Side-chain changes in a minibinder against a copper-containing nitrite reductase

An arginine projects from a helix of the target, a copper-containing nitrite reductase from Flavobacteriaceae, beside a phenylalanine and near loops bearing tyrosines. An 81-residue helical minibinder is modelled against this site. All structures and binding effects described here are computed by a structure prediction model, and none is measured in a laboratory.

Target sequence: MKYLFVLLFIAFNLYSFSIEFESKNTPHYFPISQEKDLKKSIKDGQAVYSGFCMRCHLSEGEGVEGIYPPLANSNWLSEKRMESIKSVKYGLKGEIEVNGKTYNNYMASMGLTDREVADVMNYIMNNFGNEDRDISQVTLKEVLKLSKE

Starting binder sequence: MKEELKKEVKEIQDRLDEIHDKILGKLKPGDEELQELTNKLAQLFADFFRMSKNNASDEKIEKTVEEARSLIEEAEEVVSQ

Modelled complex:
């Protein structure tokens, strides 16, 4: 009987690997875009968020009232998509209003690559209560086209 | 990475987190000095993350630790005012 549990454990790991492998094989190679699968982008974006964003916006995207705007259920993220992506790519200064509250702190650019900007934006837009919205994937091409102004 | 340096990195990251919390407890909208300190802290946290991700050399890590010590001293002076 002890070998039955070992075999079940091995089979479970092989099954889990097969599911992950099949998911990773979803076509990403479109003729004009090397765009990443969305689930992969969100996962990679979570790592970016943990390293660059979480200390200020916190683990649930709640921010700090009056200091760091919330990313959770943020009307600014949904209404100001391009400005949101630009703020991650270039930083943000100036007054904004998020969920009825004013924020006027400076957010420095963290030196993210355009791939990392797209990935972290996909994580943010698909977490913290934002996932129920019809939000299109942020693509590397979209980030590359942005200018500072 | 050397064991002593791993311990030092952990200690310095904990100190960075502590000083960040102190700054947040004092920071008010429009305080450019404290806001600049939070931006410098965020950059250091990002630097440690990238160095871990990229397996940076011990020399690079040691340099970043010294930068963190200098920033902590600056920030402690500012928050104690």
């Amino acid at each position: 009987m002890k070998y039955l549990f070992v075999l079940l454990f091995i089979a479970f790991n092989l099954y889990s690997f097969s599911i992950e492998f099949e998911s990773k094989n979803t076509p990403h190679y479109f003729p004009i875009s090397q765009e990443k699968d969305l689930k992969k982008s969100i996962k990679d974006g979570q790592a970016v968020y943990s390293g660059f964003c979480m200390r200020c916006h916190l683990s649930e995207g709640e921010g700090v009232e009056g200091i760091y705007p919330p990313l959770a259920n943020s009307n600014w993220l949904s209404e100001k998509r391009m400005e949101s992506i630009k703020s991650v790519k270039y930083g943000l200064k100036g007054e904004i209003e998020v969920n009825g509250k004013t924020y006027n702190n400076y957010m420095a650019s963290m030196g993210l690559t355009d791939r990392e900007v797209a990935d972290v934006m996909n994580y943010i837009m698909n977490n913290f209560g934002n996932e129920d919205r019809d939000i299109s994937q942020v693509t590397l091409k979209e980030v590359l086209k942005l200018s500072k102004e | 990475m050397k064991e002593e340096l791993k311990k030092e990195v952990k200690e310095i990251q904990d100190r960075l987190d502590e000083i960040h919390d102190k700054i947040l407890g004092k920071l008010k909208p429009g305080d450019e000095e404290l806001q600049e300190l939070t931006n410098k802290l965020a950059q250091l946290f990002a630097d440690f993350f990238r160095m871990s991700k990229n397996n940076a050399s011990d020399e690079k890590i040691e340099k970043t630790v010294e930068e963190a010590r200098s920033l902590i001293e600056e920030a402690e002076e500012v928050v104690s005012q």

At the start, the binder's first helix meets target R55 through D17 and H20, and target Y68 through L24. Its connecting loop lies against target I67. Its second helix runs from target N105 and Y106, past M110, R55 and F52, to E116. Every mutation is in the binder and is made on the running best, initially the starting design.

1. P29Y+F45Y+F49L comes out far behind the starting design in the prediction. Binder P29 originally grazes target G66 and N105, F45 rests against target R55, and F49 covers target G51 and F52. The mutant cannot be placed reliably, so its contacts are unknown, and the loss cannot be assigned to the loop or to either helical change.

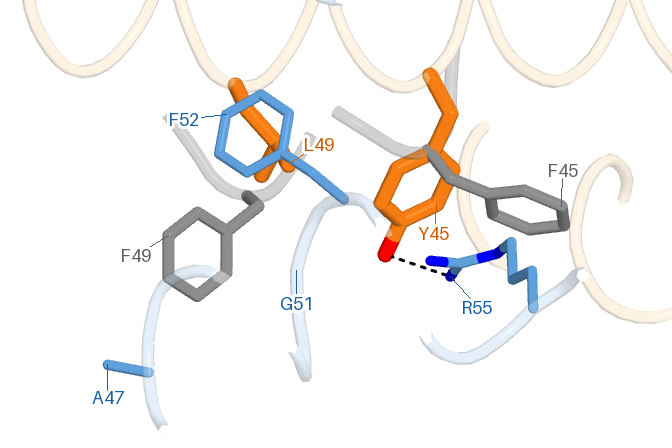
F49L and F45Y near target G51, F52 and R55, with old side chains in gray, new ones in orange and target residues in blue. Dashes in these pictures mark polar contacts in a single prediction; only those that persist from model to model count as bonds in the text.

2. H20Q+F49N leaves predicted affinity about the same, and the starting design stays. Binder Q20 only brushes target R55 and C56, whereas histidine lay against R55. N49 keeps target F52 but gives up G51, and binder R50 also loses F52. The tolerance of a small polar residue suggests that position 49 need not be aromatic.

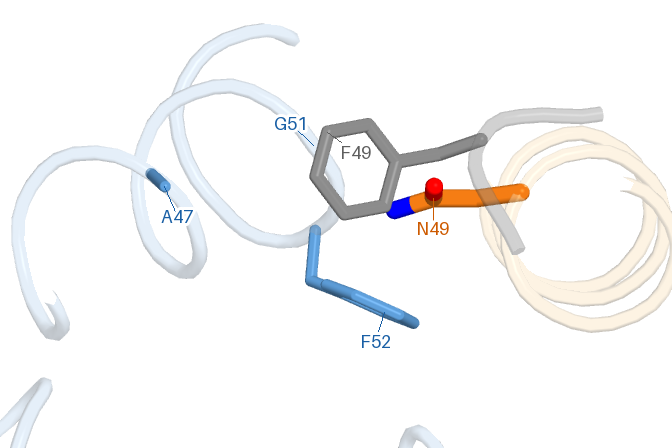
F49N with target A47, G51 and F52.

3. Q35I+R50L is a poorer predicted binder, with no dependable pose. Binder Q35 had touched target N105 and Y106. R50 had combined packing against target F52, a hydrogen bond to the G111 backbone and a salt bridge with E116. A leucine side chain can supply neither polar interaction, a plausible cost, although Q35I may contribute.

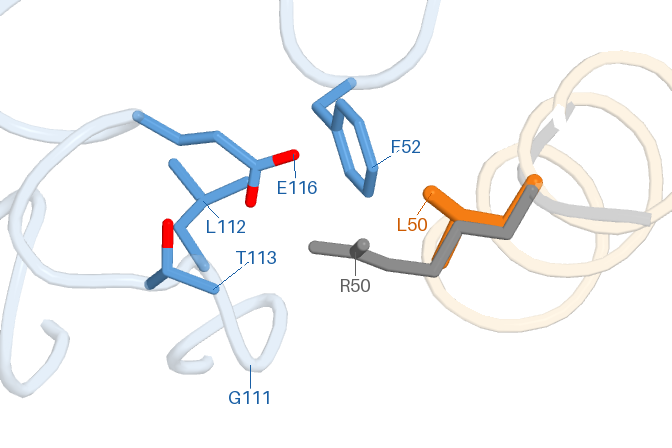
R50L laid onto the earlier design's pose, with target F52, G111 and E116.

4. With L24W+Q35S+A42L, the modelled interaction gets weaker. The tryptophan trades target Y68 for L58 and V64, and the short serine keeps only a slight touch on target N105. Binder L42 reaches beyond target M110 to R55 and C56. Binder L27 gains target Y68, and G30 and N39 gain hydrogen bonds, but R50 loses target F52. The added contacts apparently fail to repay those surrendered.

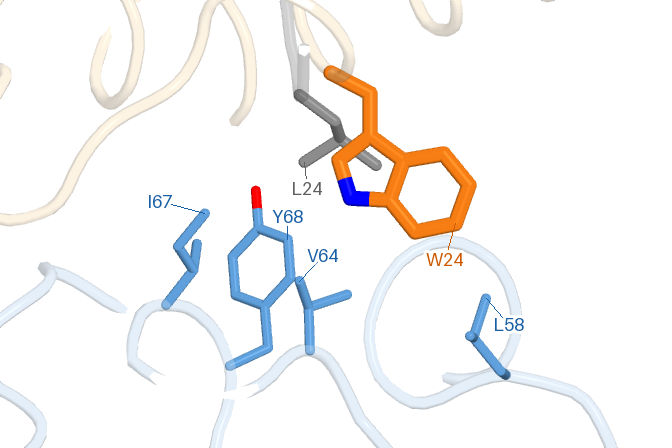
L24W with target L58, V64, I67 and Y68.

5. D17E+N39Y+R50H scores below the running best, and the model is unsure where it sits. Glutamate lengthens the acid that paired with target R55, while tyrosine adds bulk where binder N39 met target Y106 and A108. Histidine is shorter than arginine and mostly uncharged, so it probably replaces the salt bridge to target E116 poorly.

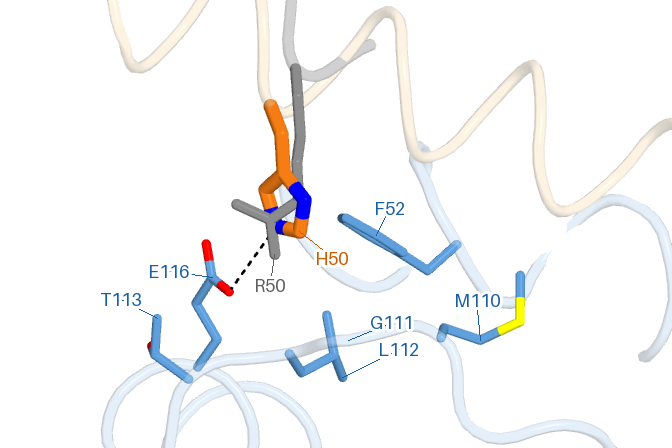
R50H with target F52, G111 and E116.

6. Predicted affinity decreases with A42R+A46W+K53Y, and no trustworthy complex emerges. The binder's two alanines had fitted against target M110 and F52, respectively, where much larger side chains may be crowded. Tyrosine also removes the charge that paired binder K53 with target E116.

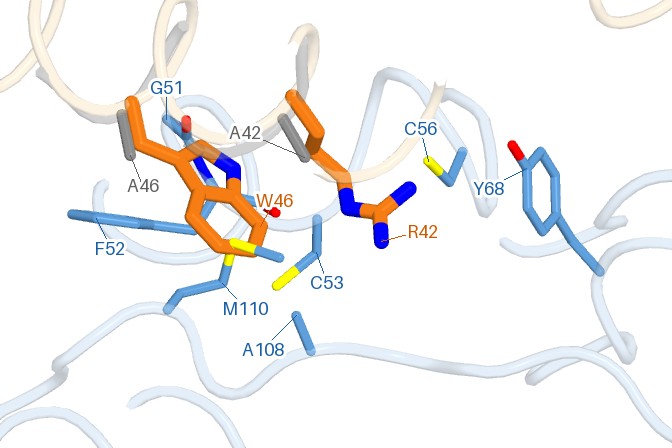
A46W and A42R laid onto the earlier design's pose, with target G51, F52, C56 and M110.

7. Q35L+A42W+R50N comes out behind in the prediction, again without a settled pose. The mutations remove a polar group beside target N105 and Y106, place a large ring by target M110, and take away the charge facing target E116. Crowding and the lost salt bridge are both possible causes.

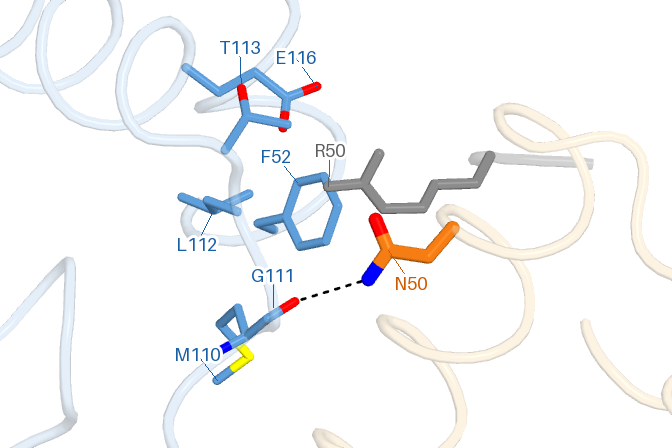
R50N with target F52, G111 and E116.

8. H20N+L27F+R50Y is a much poorer predicted binder, and its placement is uncertain. Binder H20 had lain against target R55, and L27 against target I67. Neutral tyrosine cannot reproduce the arginine's pairing with target E116. Every R50 replacement so far accompanies an unreliable pose, which implicates that residue, although none is tested alone.

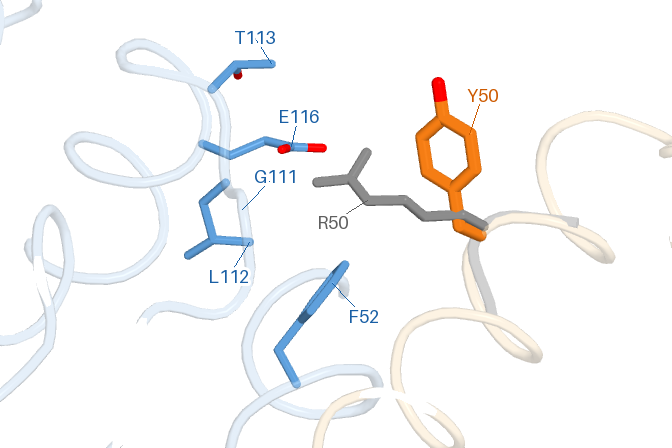
R50Y laid onto the earlier design's pose, with target F52, G111 and E116.

9. Q35F+T38S comes out ahead in the prediction and becomes the running best. Where glutamine met only target N105 and Y106, phenylalanine also reaches I67 and Y68. Binder S38 hydrogen-bonds to target Y68, which threonine merely grazed. Binder P29 settles against target I67, and E36 against Y106 with a hydrogen bond, while L24 loses packing with target Y68 and N39 with Y106. A broad ring plausibly suits these largely hydrophobic loop residues, but the two mutations share the credit.

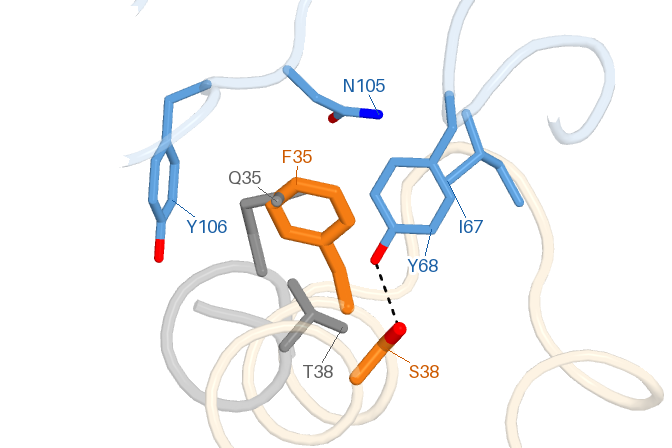
Q35F and T38S with target I67, Y68, N105 and Y106.

10. L27M+F35V+E36D scores below this new running best. Valine retains only target N105, and the shorter acid keeps its hydrogen bond to target Y106 but not its packing. Binder M27 adds target Y68 to I67, and L24 and N39 recover their earlier packing, yet N39 loses hydrogen bonds to target Y68 and Y106. The result is consistent with a need for the ring at position 35.

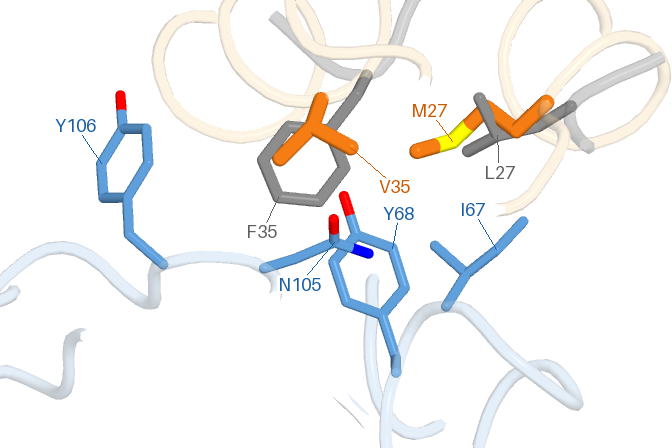
F35V and L27M with target I67, Y68, N105 and Y106.

11. The modelled interaction gets weaker with E36D+S38D+F45L. Binder D38 still hydrogen-bonds to target Y68 and L45 still meets target R55, but D36 hardly reaches target Y106. Binder N39 again loses its hydrogen bonds to the target tyrosines, and F49 loses target G51, despite gains that include a hydrogen bond from binder H20 to the R55 backbone. Both designs with E36D fall behind, hinting that glutamate's reach matters.

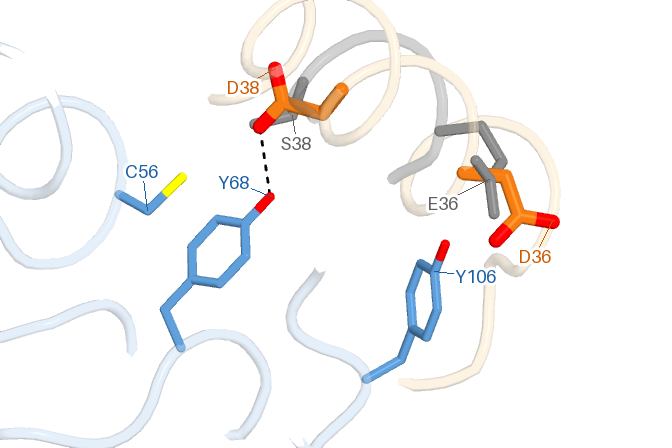
S38D and E36D with target C56, Y68 and Y106.

12. With K28R alone, predicted affinity increases, and the mutation is carried forward. Lysine and arginine are both positive, and each only skims target I67 from the binder's loop. The contacts do not explain the gain.

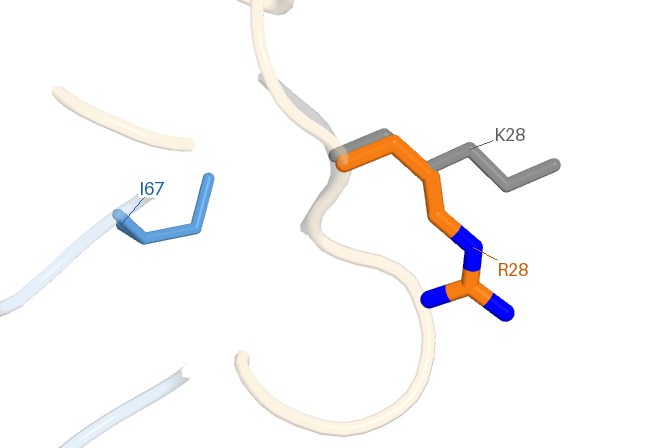
K28R with target I67.

13. H20N+E33R+F45Y is a poorer predicted binder than the running best. Binder N20 makes only slight contact with target R55, while Y45 lies against it as phenylalanine did. Position 33 reverses charge but has no lasting target contact either way. Binder N39 loses its hydrogen bond to target Y68, although which mutation causes this is unclear.

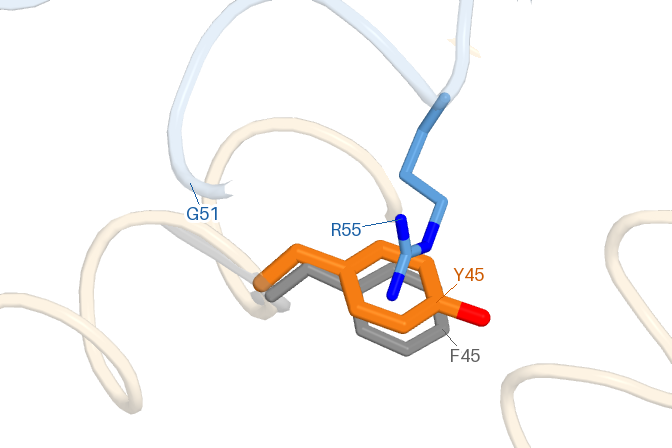
F45Y with target G51 and R55.

14. Q43L+F45Y comes out far behind in the prediction. Leucine presses against target M110, which glutamine only brushed, and the tyrosine adds a hydrogen bond to target R55 while keeping its packing. Both changes look favorable locally, so the contacts leave the large loss unexplained.

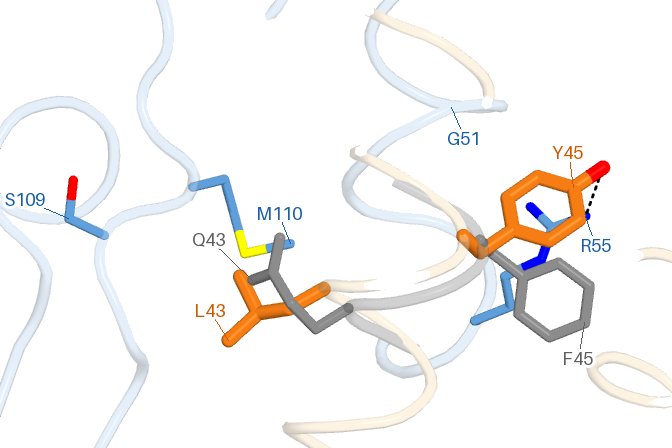
F45Y and Q43L with target G51, R55, S109 and M110.

15. F45Y alone scores about level with the running best and is not adopted. The tyrosine again rests against target R55 and hydrogen-bonds to it, with no evident net benefit. This points to Q43L, alone or in combination with the tyrosine, as the source of the previous design's loss.

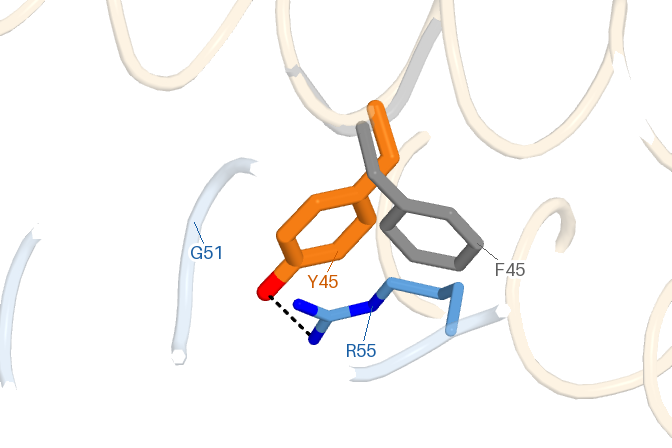
F45Y with target G51 and R55.

16. Predicted affinity decreases sharply with L27R+E36Q, and the model finds no convincing arrangement. Arginine brings a charge where binder L27 met hydrophobic target I67, and glutamine neutralizes the acid that hydrogen-bonded to target Y106. Either could unsettle the contact with the target's loops.

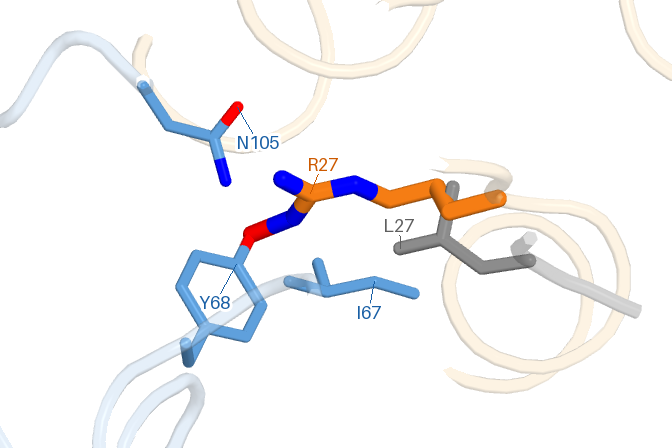
L27R with target I67, Y68 and N105.

17. H20N+N39M+F48L is a better predicted binder and becomes the running best. Binder N20 now lies against target R55 and hydrogen-bonds to its backbone. Methionine exchanges the hydrogen bonds of N39 to target Y68 and Y106 for packing against Y106 and A108. Position 48 stays clear of the target, while binder L24 gains target V64 and Y68, and Q43 gains M110. Better nonpolar fit may explain the improvement, but no mutation is isolated, and H20N also appears in designs that fall behind.

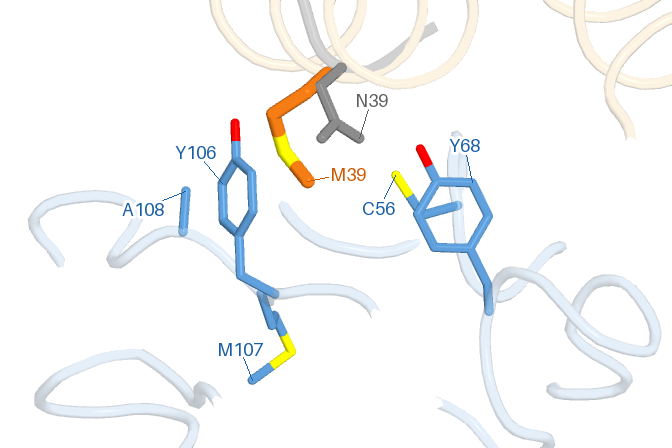
N39M with target Y68, Y106 and A108.

This last design is the best overall. It carries H20N+K28R+Q35F+T38S+N39M+F48L, has a confidently modelled interface, and comes out far ahead of the start in the prediction.

Final binder sequence: MKEELKKEVKEIQDRLDEINDKILGKLRPGDEELFELSMKLAQLFADLFRMSKNNASDEKIEKTVEEARSLIEEAEEVVSQ

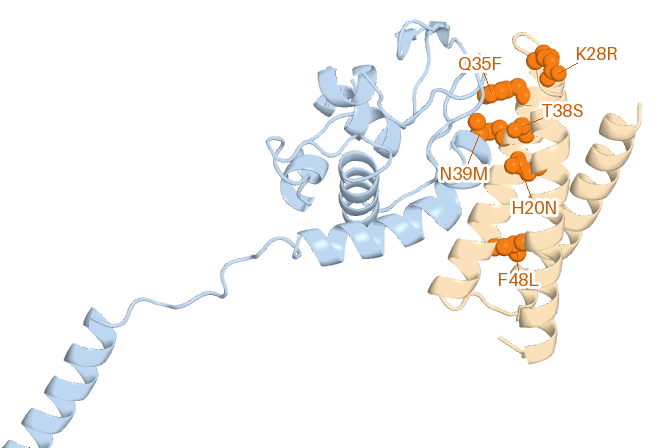
The final complex, with the target in pale blue, the binder in pale orange and side chains that differ from the start as orange spheres.

Against the target loops bearing I67, Y68 and Y106, the predictions favor an aromatic ring at binder position 35, with hydrophobic support from L24, L27, P29 and M39. Binder S38 and E36 supply hydrogen bonds to the target tyrosines, and arginine is preferred to lysine at 28. Target R55 is met by an acid at binder position 17, a hydrogen-bonding residue at 20, and either phenylalanine or tyrosine at 45. Around target F52, G111 and E116, the predictions favor keeping binder R50, while position 49 appears more tolerant.

The predictions discourage replacing binder R50, enlarging A42 or A46, shortening E36, placing a charge at 27 or putting leucine at 43. These cautions rest on combined mutations, so they describe tendencies in the model rather than isolated effects.